# Reading an antibody interface with a bacterial transposase

The target is a bacterial transposase: MLIEDYFQQVQMLLASSAIVKIFNLDCDRRGMYEGFIRGKIDFPDNSFLYFREFVYTEISIDRKMYSYQYMNSQKDLIFRYDNTEHHRKLNLPTFPHHKHDGSEDNVIKSDAPFLAEVLNEVKKILG

The starting antibody Fv is: VH: QVQLVQSGAEVKKPGASVKVSCKAFGYTFTDYLIHWVRQAPGQGLEWVGWIFPERGMTNYAQKFQGRVTMTRDTSISTAYMELSRLRSDDTAVYYCARFSFKDQHFDIWGQGTMVTVSS VL: DIQMTQSPSSVSASVGDRVTIACRASESVLTYLNWYQQRPGKAPQLLIYAAKYLESGVPSRFSGSGSGTDFTLTINSLQPEDFATYYCQQHDGFKATFGGGTKLEIK

This is the structural model for those sequences.
Amino acid sequence: MLIEDYFQQVQMLLASSAIVKIFNLDCDRRGMYEGFIRGKIDFPDNSFLYFREFVYTEISIDRKMYSYQYMNSQKDLIFRYDNTEHHRKLNLPTFPHHKHDGSEDNVIKSDAPFLAEVLNEVKKILG
Amino acid sequence: QVQLVQSGAEVKKPGASVKVSCKAFGYTFTDYLIHWVRQAPGQGLEWVGWIFPERGMTNYAQKFQGRVTMTRDTSISTAYMELSRLRSDDTAVYYCARFSFKDQHFDIWGQGTMVTVSS
Amino acid sequence: DIQMTQSPSSVSASVGDRVTIACRASESVLTYLNWYQQRPGKAPQLLIYAAKYLESGVPSRFSGSGSGTDFTLTINSLQPEDFATYYCQQHDGFKATFGGGTKLEIK
Repeated sequence: MLIEDYFQQVQMLLASSAIVKIFNLDCDRRGMYEGFIRGKIDFPDNSFLYFREFVYTEISIDRKMYSYQYMNSQKDLIFRYDNTEHHRKLNLPTFPHHKHDGSEDNVIKSDAPFLAEVLNEVKKILG
Repeated sequence: QVQLVQSGAEVKKPGASVKVSCKAFGYTFTDYLIHWVRQAPGQGLEWVGWIFPERGMTNYAQKFQGRVTMTRDTSISTAYMELSRLRSDDTAVYYCARFSFKDQHFDIWGQGTMVTVSS
Repeated sequence: DIQMTQSPSSVSASVGDRVTIACRASESVLTYLNWYQQRPGKAPQLLIYAAKYLESGVPSRFSGSGSGTDFTLTINSLQPEDFATYYCQQHDGFKATFGGGTKLEIK
């Protein structure tokens, strides 16, 4: 798909999500099928999600780099999904995809979720 | 051994152009960004831009937009930075550096290329 | 664009001293903050990545901490080879920004 179509999908996802209080997106097109997107999403309990993606969209949605970081109102980490290669020695079956669960140091396997799946996880946490 | 080797020093007059090369060894050239960073004498590091060799995608700092062109030749694993309409304040050491998207840092730097712009 | 403010701009210290260098981002960079050491006439070299992880071959007297907007590089028990300029650097997904540098000089 065109990169602008992907950006529109992300915007529509956030605009239609009942748990999203406010969001801000910064979208940077770099070609017909490639670009950057970053955002901040505020939830009703004052928790928030930062995310960043560097993505190719020509054949599939291929996230060369991504990060989704969810924090409570006191800025404590609840979880982060990313694909950095910092944790190679853990020999995770999902490497380089991993999750920081509840703290920076608790690194576990990840299903490499997209933003929609990350929002569903936040919805479950919000109750 | 992973390394970046840059072309030699250049002396240019104001209004000319310079093209610096950066040849990659020991890794898959198309898997990493090449950033260009310059340092004027006695000054700090200044980001110029990057190229992603896979498709030749570029991103330039606003200050250099319209004067810088970054290219690559994947057959010889070489990145290039060309700076046009040179001024005396373009005098600097120009570094290329490999950037890992996965780790988000510059892990390998070229040795630097001194570009001197004087009349 | 994200701005990086680095302090102090210079520091004089003796061998064996402990030195702390600060770096502040104008908005959150999560943990994507790196530290580089540059010796005179040489290219910068990666010292610390992702705020706290030492690059291979970097002595344990170097440490990094912080997340979000406020980051610190600490050098415990300075050695003669540590007198150099130090830069913080962030990447926001599409642009890189360096701090202004901290020159560490022998007292």

All structures and binding effects here are computed, and only experiments could confirm them.

## CDR-H2 and the neighbouring loops

The first mutant combines H:E54S and H:M57F (H: and L: mark the heavy and light chains, each numbered sequentially; target residues have no prefix). In the starting design, our current lead, H:E54 hydrogen-bonds to Y56 and rests against it, while H:M57 touches R30, E34 and F54.

Predicted binding is reduced. The mutant cannot be placed reliably, but serine may be too short to reach Y56, and a rigid ring may fit less easily than flexible methionine.

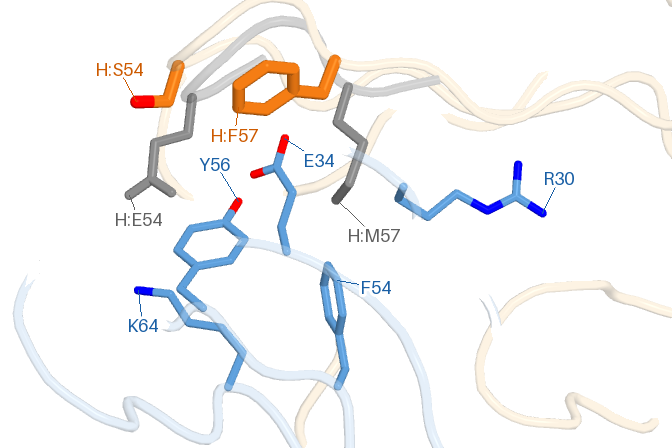
H:E54S and H:M57F are overlaid on the starting pose near R30, E34, F54 and Y56, with old side chains gray, new ones orange and target residues blue. In every panel, a dashed line is a polar contact in that particular model; the text goes by what most predictions agree on, which may be fewer bonds.

Next, H:E54Q removes the charge beside Y56, and L:D92R reverses the charge of a residue that forms a salt bridge with R38.

The predicted effect is negative, and the pose is uncertain. An arginine facing R38 could turn attraction into repulsion, although either mutation may contribute.

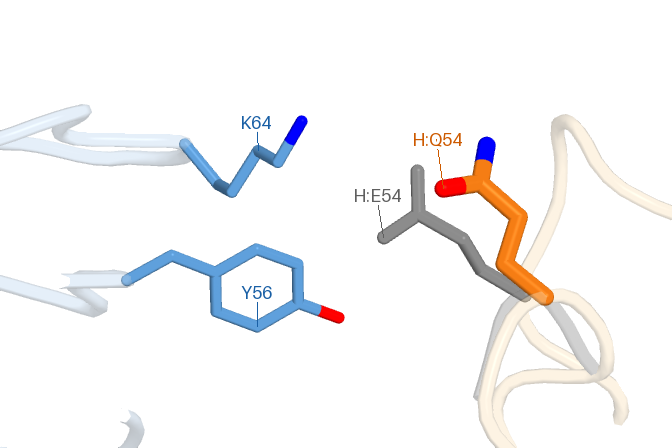
H:E54Q is overlaid on the starting pose beside Y56 and K64.

H:R55 lies against Y56 and forms salt bridges with E34 and E58. H:R55Y replaces it, while L:D92E lengthens the acid paired with R38.

By the model, this mutant is less likely to bind. Its contacts are unresolved, but tyrosine cannot supply the positive charge that the target's two glutamates probably favor.

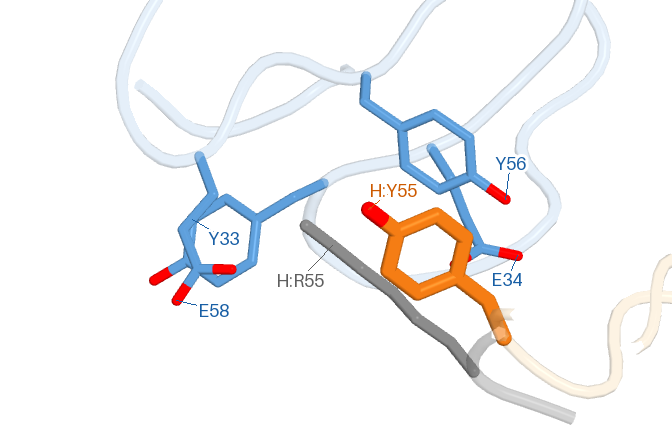
H:R55Y is shown with E34, Y56 and E58.

H:E54N and H:D103N turn two acids into amides. H:E54 contacts Y56, while H:D103 sits near the similarly charged E85 and makes a backbone hydrogen bond with H86.

The modelled interaction gets weaker, with no dependable pose. Any relief of repulsion near E85 may be outweighed by shortening and neutralizing H:E54.

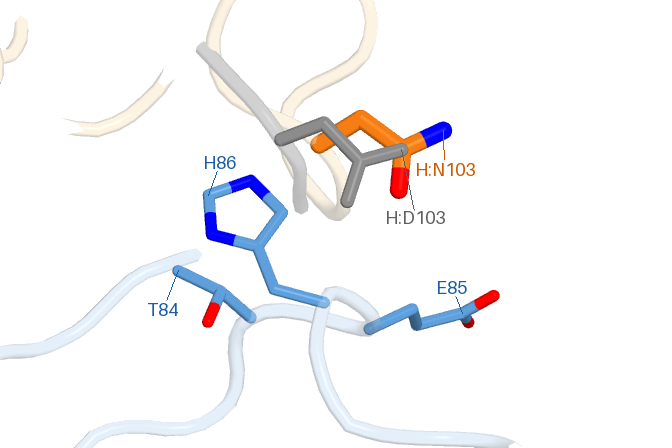
H:D103N appears beside T84, E85 and H86.

Another mutant pairs H:R55Y with L:G93L. The arginine bridges to E34 and E58, whereas the glycine only grazes F36, R52 and M65.

The pair is predicted to impair binding. No clear geometry emerges; lost salt bridges are one plausible cost, and crowding by leucine is another.

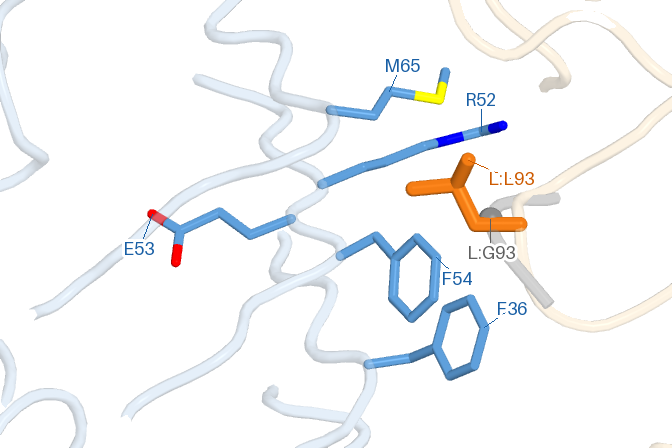
L:G93L is shown among F36, R52, F54 and M65.

## The light chain along the target's strands

L:L30F enlarges a leucine lying against Y50 and Q69. Alongside it, L:Y32D replaces a tyrosine that touches and hydrogen-bonds to S67.

Predicted binding falls, and the mutant's placement is unreliable. Aspartate probably covers less of the strand surface than tyrosine, though its effect cannot be separated from that of L:L30F.

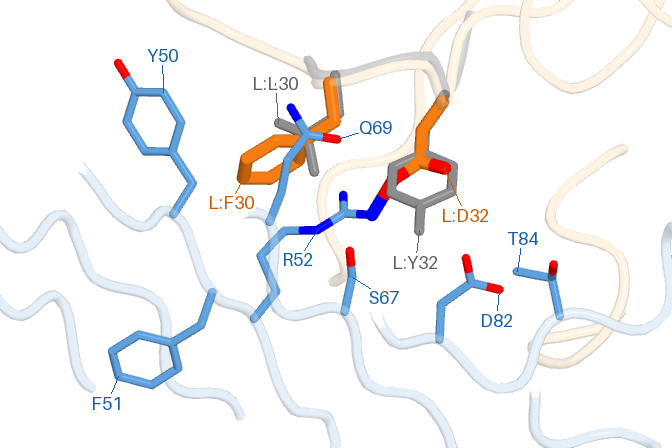
L:L30F and L:Y32D are drawn with Y50, R52, S67 and Q69.

H:E54D, H:M57F and L:Y32D together alter the glutamate at Y56, the methionine over R30, E34 and F54, and the tyrosine at S67.

The predicted effect is negative, so the starting design remains the current lead. Without a trustworthy pose, we can only suggest that reach and shape matter: aspartate keeps the charge of H:E54 but is one carbon shorter.

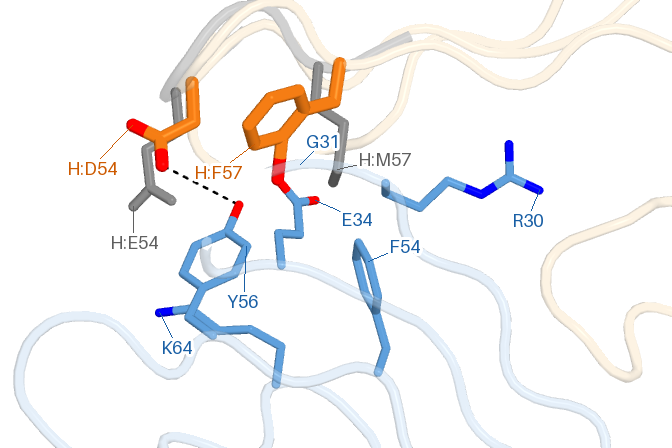
H:M57F and H:E54D appear with R30, E34, F54 and Y56.

Now consider H:D103R with L:D92Y. The heavy-chain aspartate lies near E85 and has a backbone hydrogen bond with H86; the light-chain aspartate pairs with R38.

Predicted binding is greatly improved, and this mutant becomes the current lead. L:Y92 lies against R38 and R52, hydrogen-bonds to the backbone of F51, and makes a backbone hydrogen bond with R52. Elsewhere, H:Q104 gains a hydrogen bond to R52 as L:S28 loses one.

Aromatic rings pack well against arginine, which may be worth more here than the old salt bridge. H:R103 removes the like-charge pairing with E85 but creates another with R88, so its contribution is unclear. Neither mutation is tested alone.

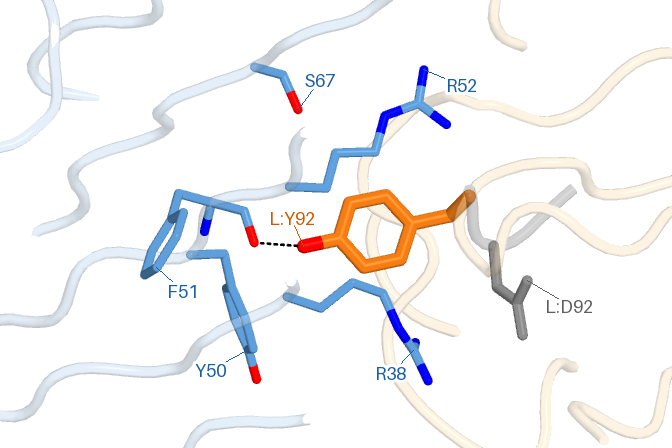
L:D92Y is shown with R38, Y50, F51 and R52.

On this background come H:E54V, H:N59M and L:Y32D. In the current lead, H:E54 hydrogen-bonds to Y56, and H:N59 touches F36. L:Y32 rests against R52 and S67 and hydrogen-bonds to S67 and D82.

The modelled interaction gets much weaker. H:V54 touches Y56 without the hydrogen bond, H:M59 contacts R30 and F36, and L:D32 forms a salt bridge with R52. The new charge pair apparently cannot repay the lost ring packing and hydrogen bonds.

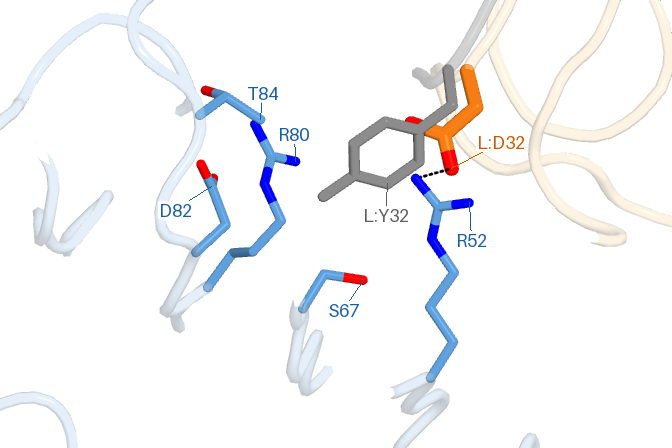
L:Y32D appears near R52, S67 and D82.

## Around the target's F36, R52 and F54

The next mutant carries H:T58S, L:Y49T and L:F94Y. H:T58 makes a backbone hydrogen bond with R30, and the framework residue L:Y49 leans on H86. L:F94 nestles among F36, R38, R52, E53, F54 and M65.

This combination is far less likely to bind, by the model, and has no reliable pose. The enclosed site around L:F94 may not accommodate a hydroxyl, and threonine may fall short of H86.

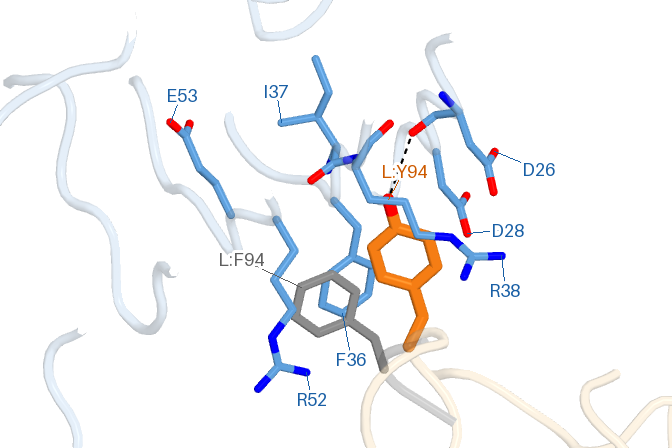
L:F94Y is drawn with F36, I37, R38, R52 and E53.

H:R103L removes the positive charge near R88, while L:F94M puts a flexible chain in place of the ring seated among F36, R52 and their neighbours.

Predicted binding is reduced. H:L103 packs against E85 and H86. L:M94 keeps contact with F36, F54 and M65 but loses R38, R52 and E53, suggesting that methionine fills this site less completely.

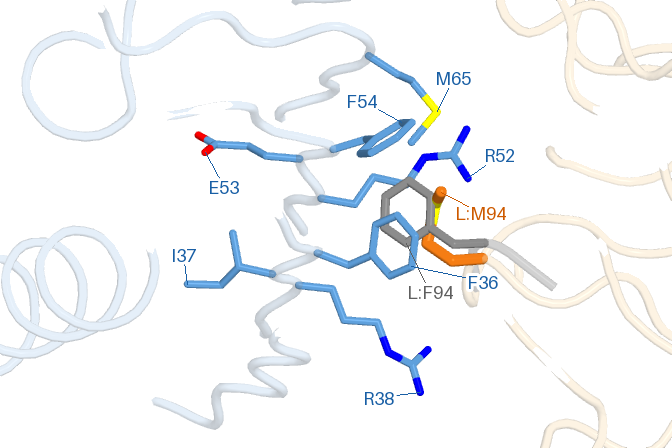
L:F94M is shown among F36, R38, R52, F54 and M65.

L:Y32F, L:Y49F and L:Y92W each exchange one aromatic residue for another. L:Y32 contacts R52, S67 and D82; L:Y49 touches H86; and L:Y92 engages R38, R52 and the F51 backbone.

Predicted binding is essentially unchanged, and the current lead stays. L:F32 retains R52 but loses its hydrogen bonds, L:F49 retains H86, and L:W92 spreads over R38, Y50, F51 and R52. Ring packing seems to matter more than these hydroxyls, although gains and losses could cancel.

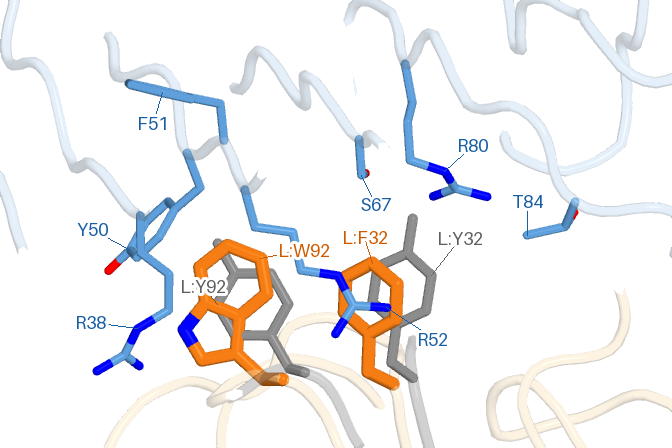
L:Y92W and L:Y32F appear with R38, Y50, F51, R52 and S67.

H:W50K replaces a tryptophan touching F36 and F54, and L:L30T replaces the leucine beside Y50 and Q69.

The predicted effect is strongly negative. The binding geometry is uncertain, but burying a lysine's charge against two phenylalanines would be costly, and threonine offers Y50 less nonpolar surface.

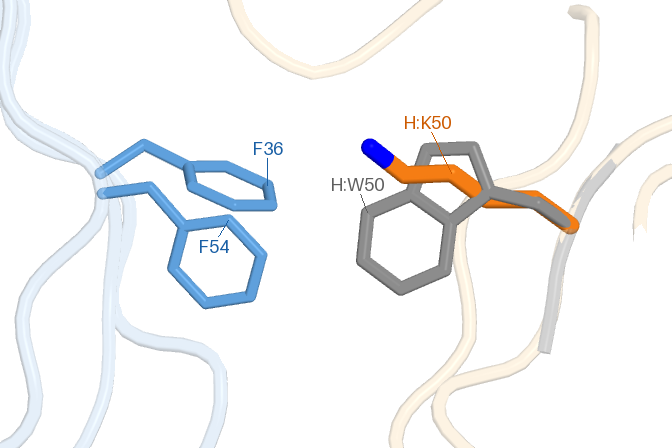
H:W50K is overlaid on the current lead's pose beside F36 and F54.

Both CDR3 loops change with H:F101L, L:H91N and L:G93D. H:F101 contacts F54, K64 and M65, L:H91 makes a backbone hydrogen bond with R52, and L:G93 only brushes R38.

The mutations are predicted to improve binding, and all three pass into the current lead. H:L101 keeps only F54, while L:N91 and L:D93 behave much like their predecessors. Nearby, H:F52 regains F54, H:E54 packs against Y56 and gains a salt bridge with K64, and H:R103 is no longer close to R88. The mutated residues' own contacts do not explain the gain, which may come from these surrounding adjustments.

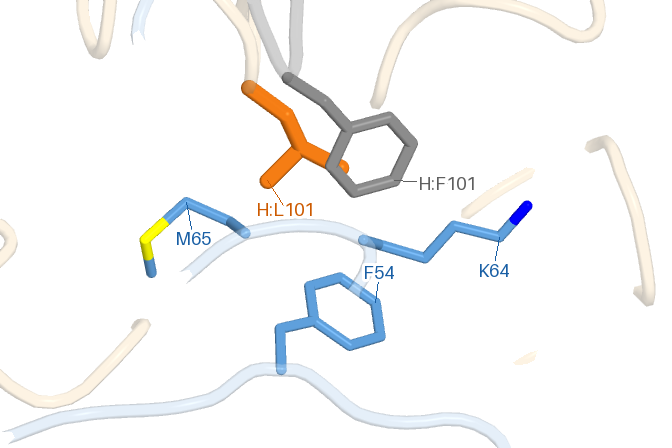
H:F101L is shown with F54, K64 and M65.

## CDR-H2 beside the target's R30 and E34

H:R55S shortens the residue that lies on Y56 and bridges to E34 and E58. With it, H:N59Q lengthens an amide that hydrogen-bonds to R30.

Predicted binding drops sharply. H:S55 manages only a hydrogen bond to E34, while H:Q59 touches R30 and hydrogen-bonds to D28. H:E54 and H:M57 also lose their packing against Y56. Removing the arginine probably loosens this whole patch, though H:N59Q may share the cost.

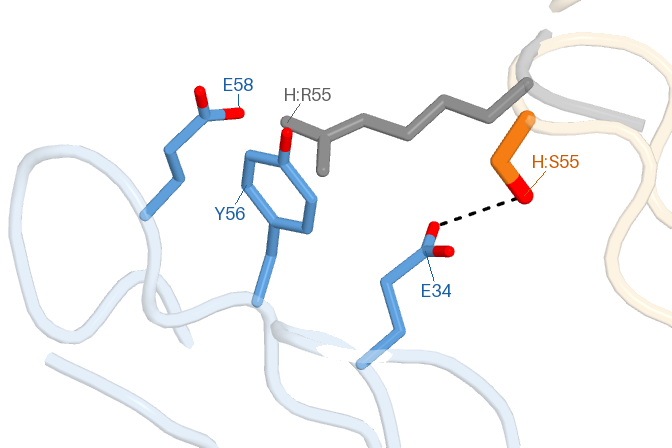
H:R55S appears beside E34, Y56 and E58.

H:W50F shrinks the ring touching F36 and F54, while H:N59W puts a large ring in place of the amide bonded to R30.

The modelled interaction gets stronger, and both mutations are kept. H:F50 retains F36, and H:W59 lies across D28, R30 and F36. That broad contact may outweigh the lost hydrogen bonds to R30 and the lost salt bridge between H:R55 and E34. The smaller ring may also make room for the larger one.

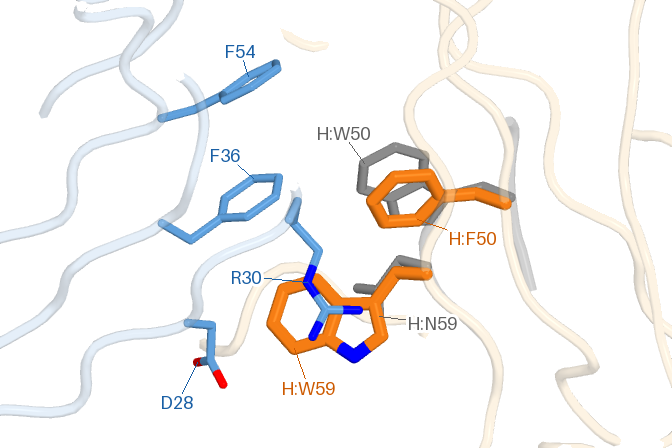
H:N59W and H:W50F are drawn with D28, R30, F36 and F54.

## The interface as a whole

The best design carries H:W50F, H:N59W, H:F101L, H:D103R, L:H91N, L:D92Y and L:G93D. Its predicted binding is greatly improved over the start, and its interface is modelled with confidence.

Its sequence is: VH: QVQLVQSGAEVKKPGASVKVSCKAFGYTFTDYLIHWVRQAPGQGLEWVGFIFPERGMTWYAQKFQGRVTMTRDTSISTAYMELSRLRSDDTAVYYCARFSLKRQHFDIWGQGTMVTVSS VL: DIQMTQSPSSVSASVGDRVTIACRASESVLTYLNWYQQRPGKAPQLLIYAAKYLESGVPSRFSGSGSGTDFTLTINSLQPEDFATYYCQQNYDFKATFGGGTKLEIK

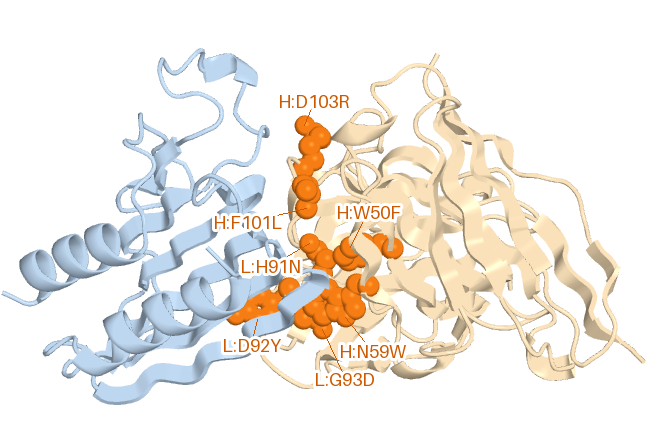
The final complex shows the target in pale blue and the binder in pale orange, with side chains that differ from the start as orange spheres.

Because every mutant changes several residues, preferences at single positions remain inferences. The predictions favor aromatic rings laid over the target's strands, including its arginines. On the light chain, that means tyrosine or tryptophan at L:92 against R38 and R52, tyrosine or phenylalanine at L:32 against R52, and phenylalanine at L:94 among F36, R52 and M65. A ring at L:49 covers the loop residue H86.

On the heavy chain, they favor phenylalanine at H:50 paired with tryptophan at H:59 around F36, with H:F52, H:M57 and H:L101 covering F54. Charges suit places where they reach a partner: H:E54 with K64, H:R55 with E58, H:K102 with E85, and L:E27 with R38.

The modelled results argue against replacing H:E54 or H:R55, putting lysine at H:50 or aspartate at L:32, stiffening H:57 into a ring, or swapping L:F94 for tyrosine or methionine. Around R38 and R52 in particular, they favor broad ring packing over a short acid, even when that acid forms a salt bridge.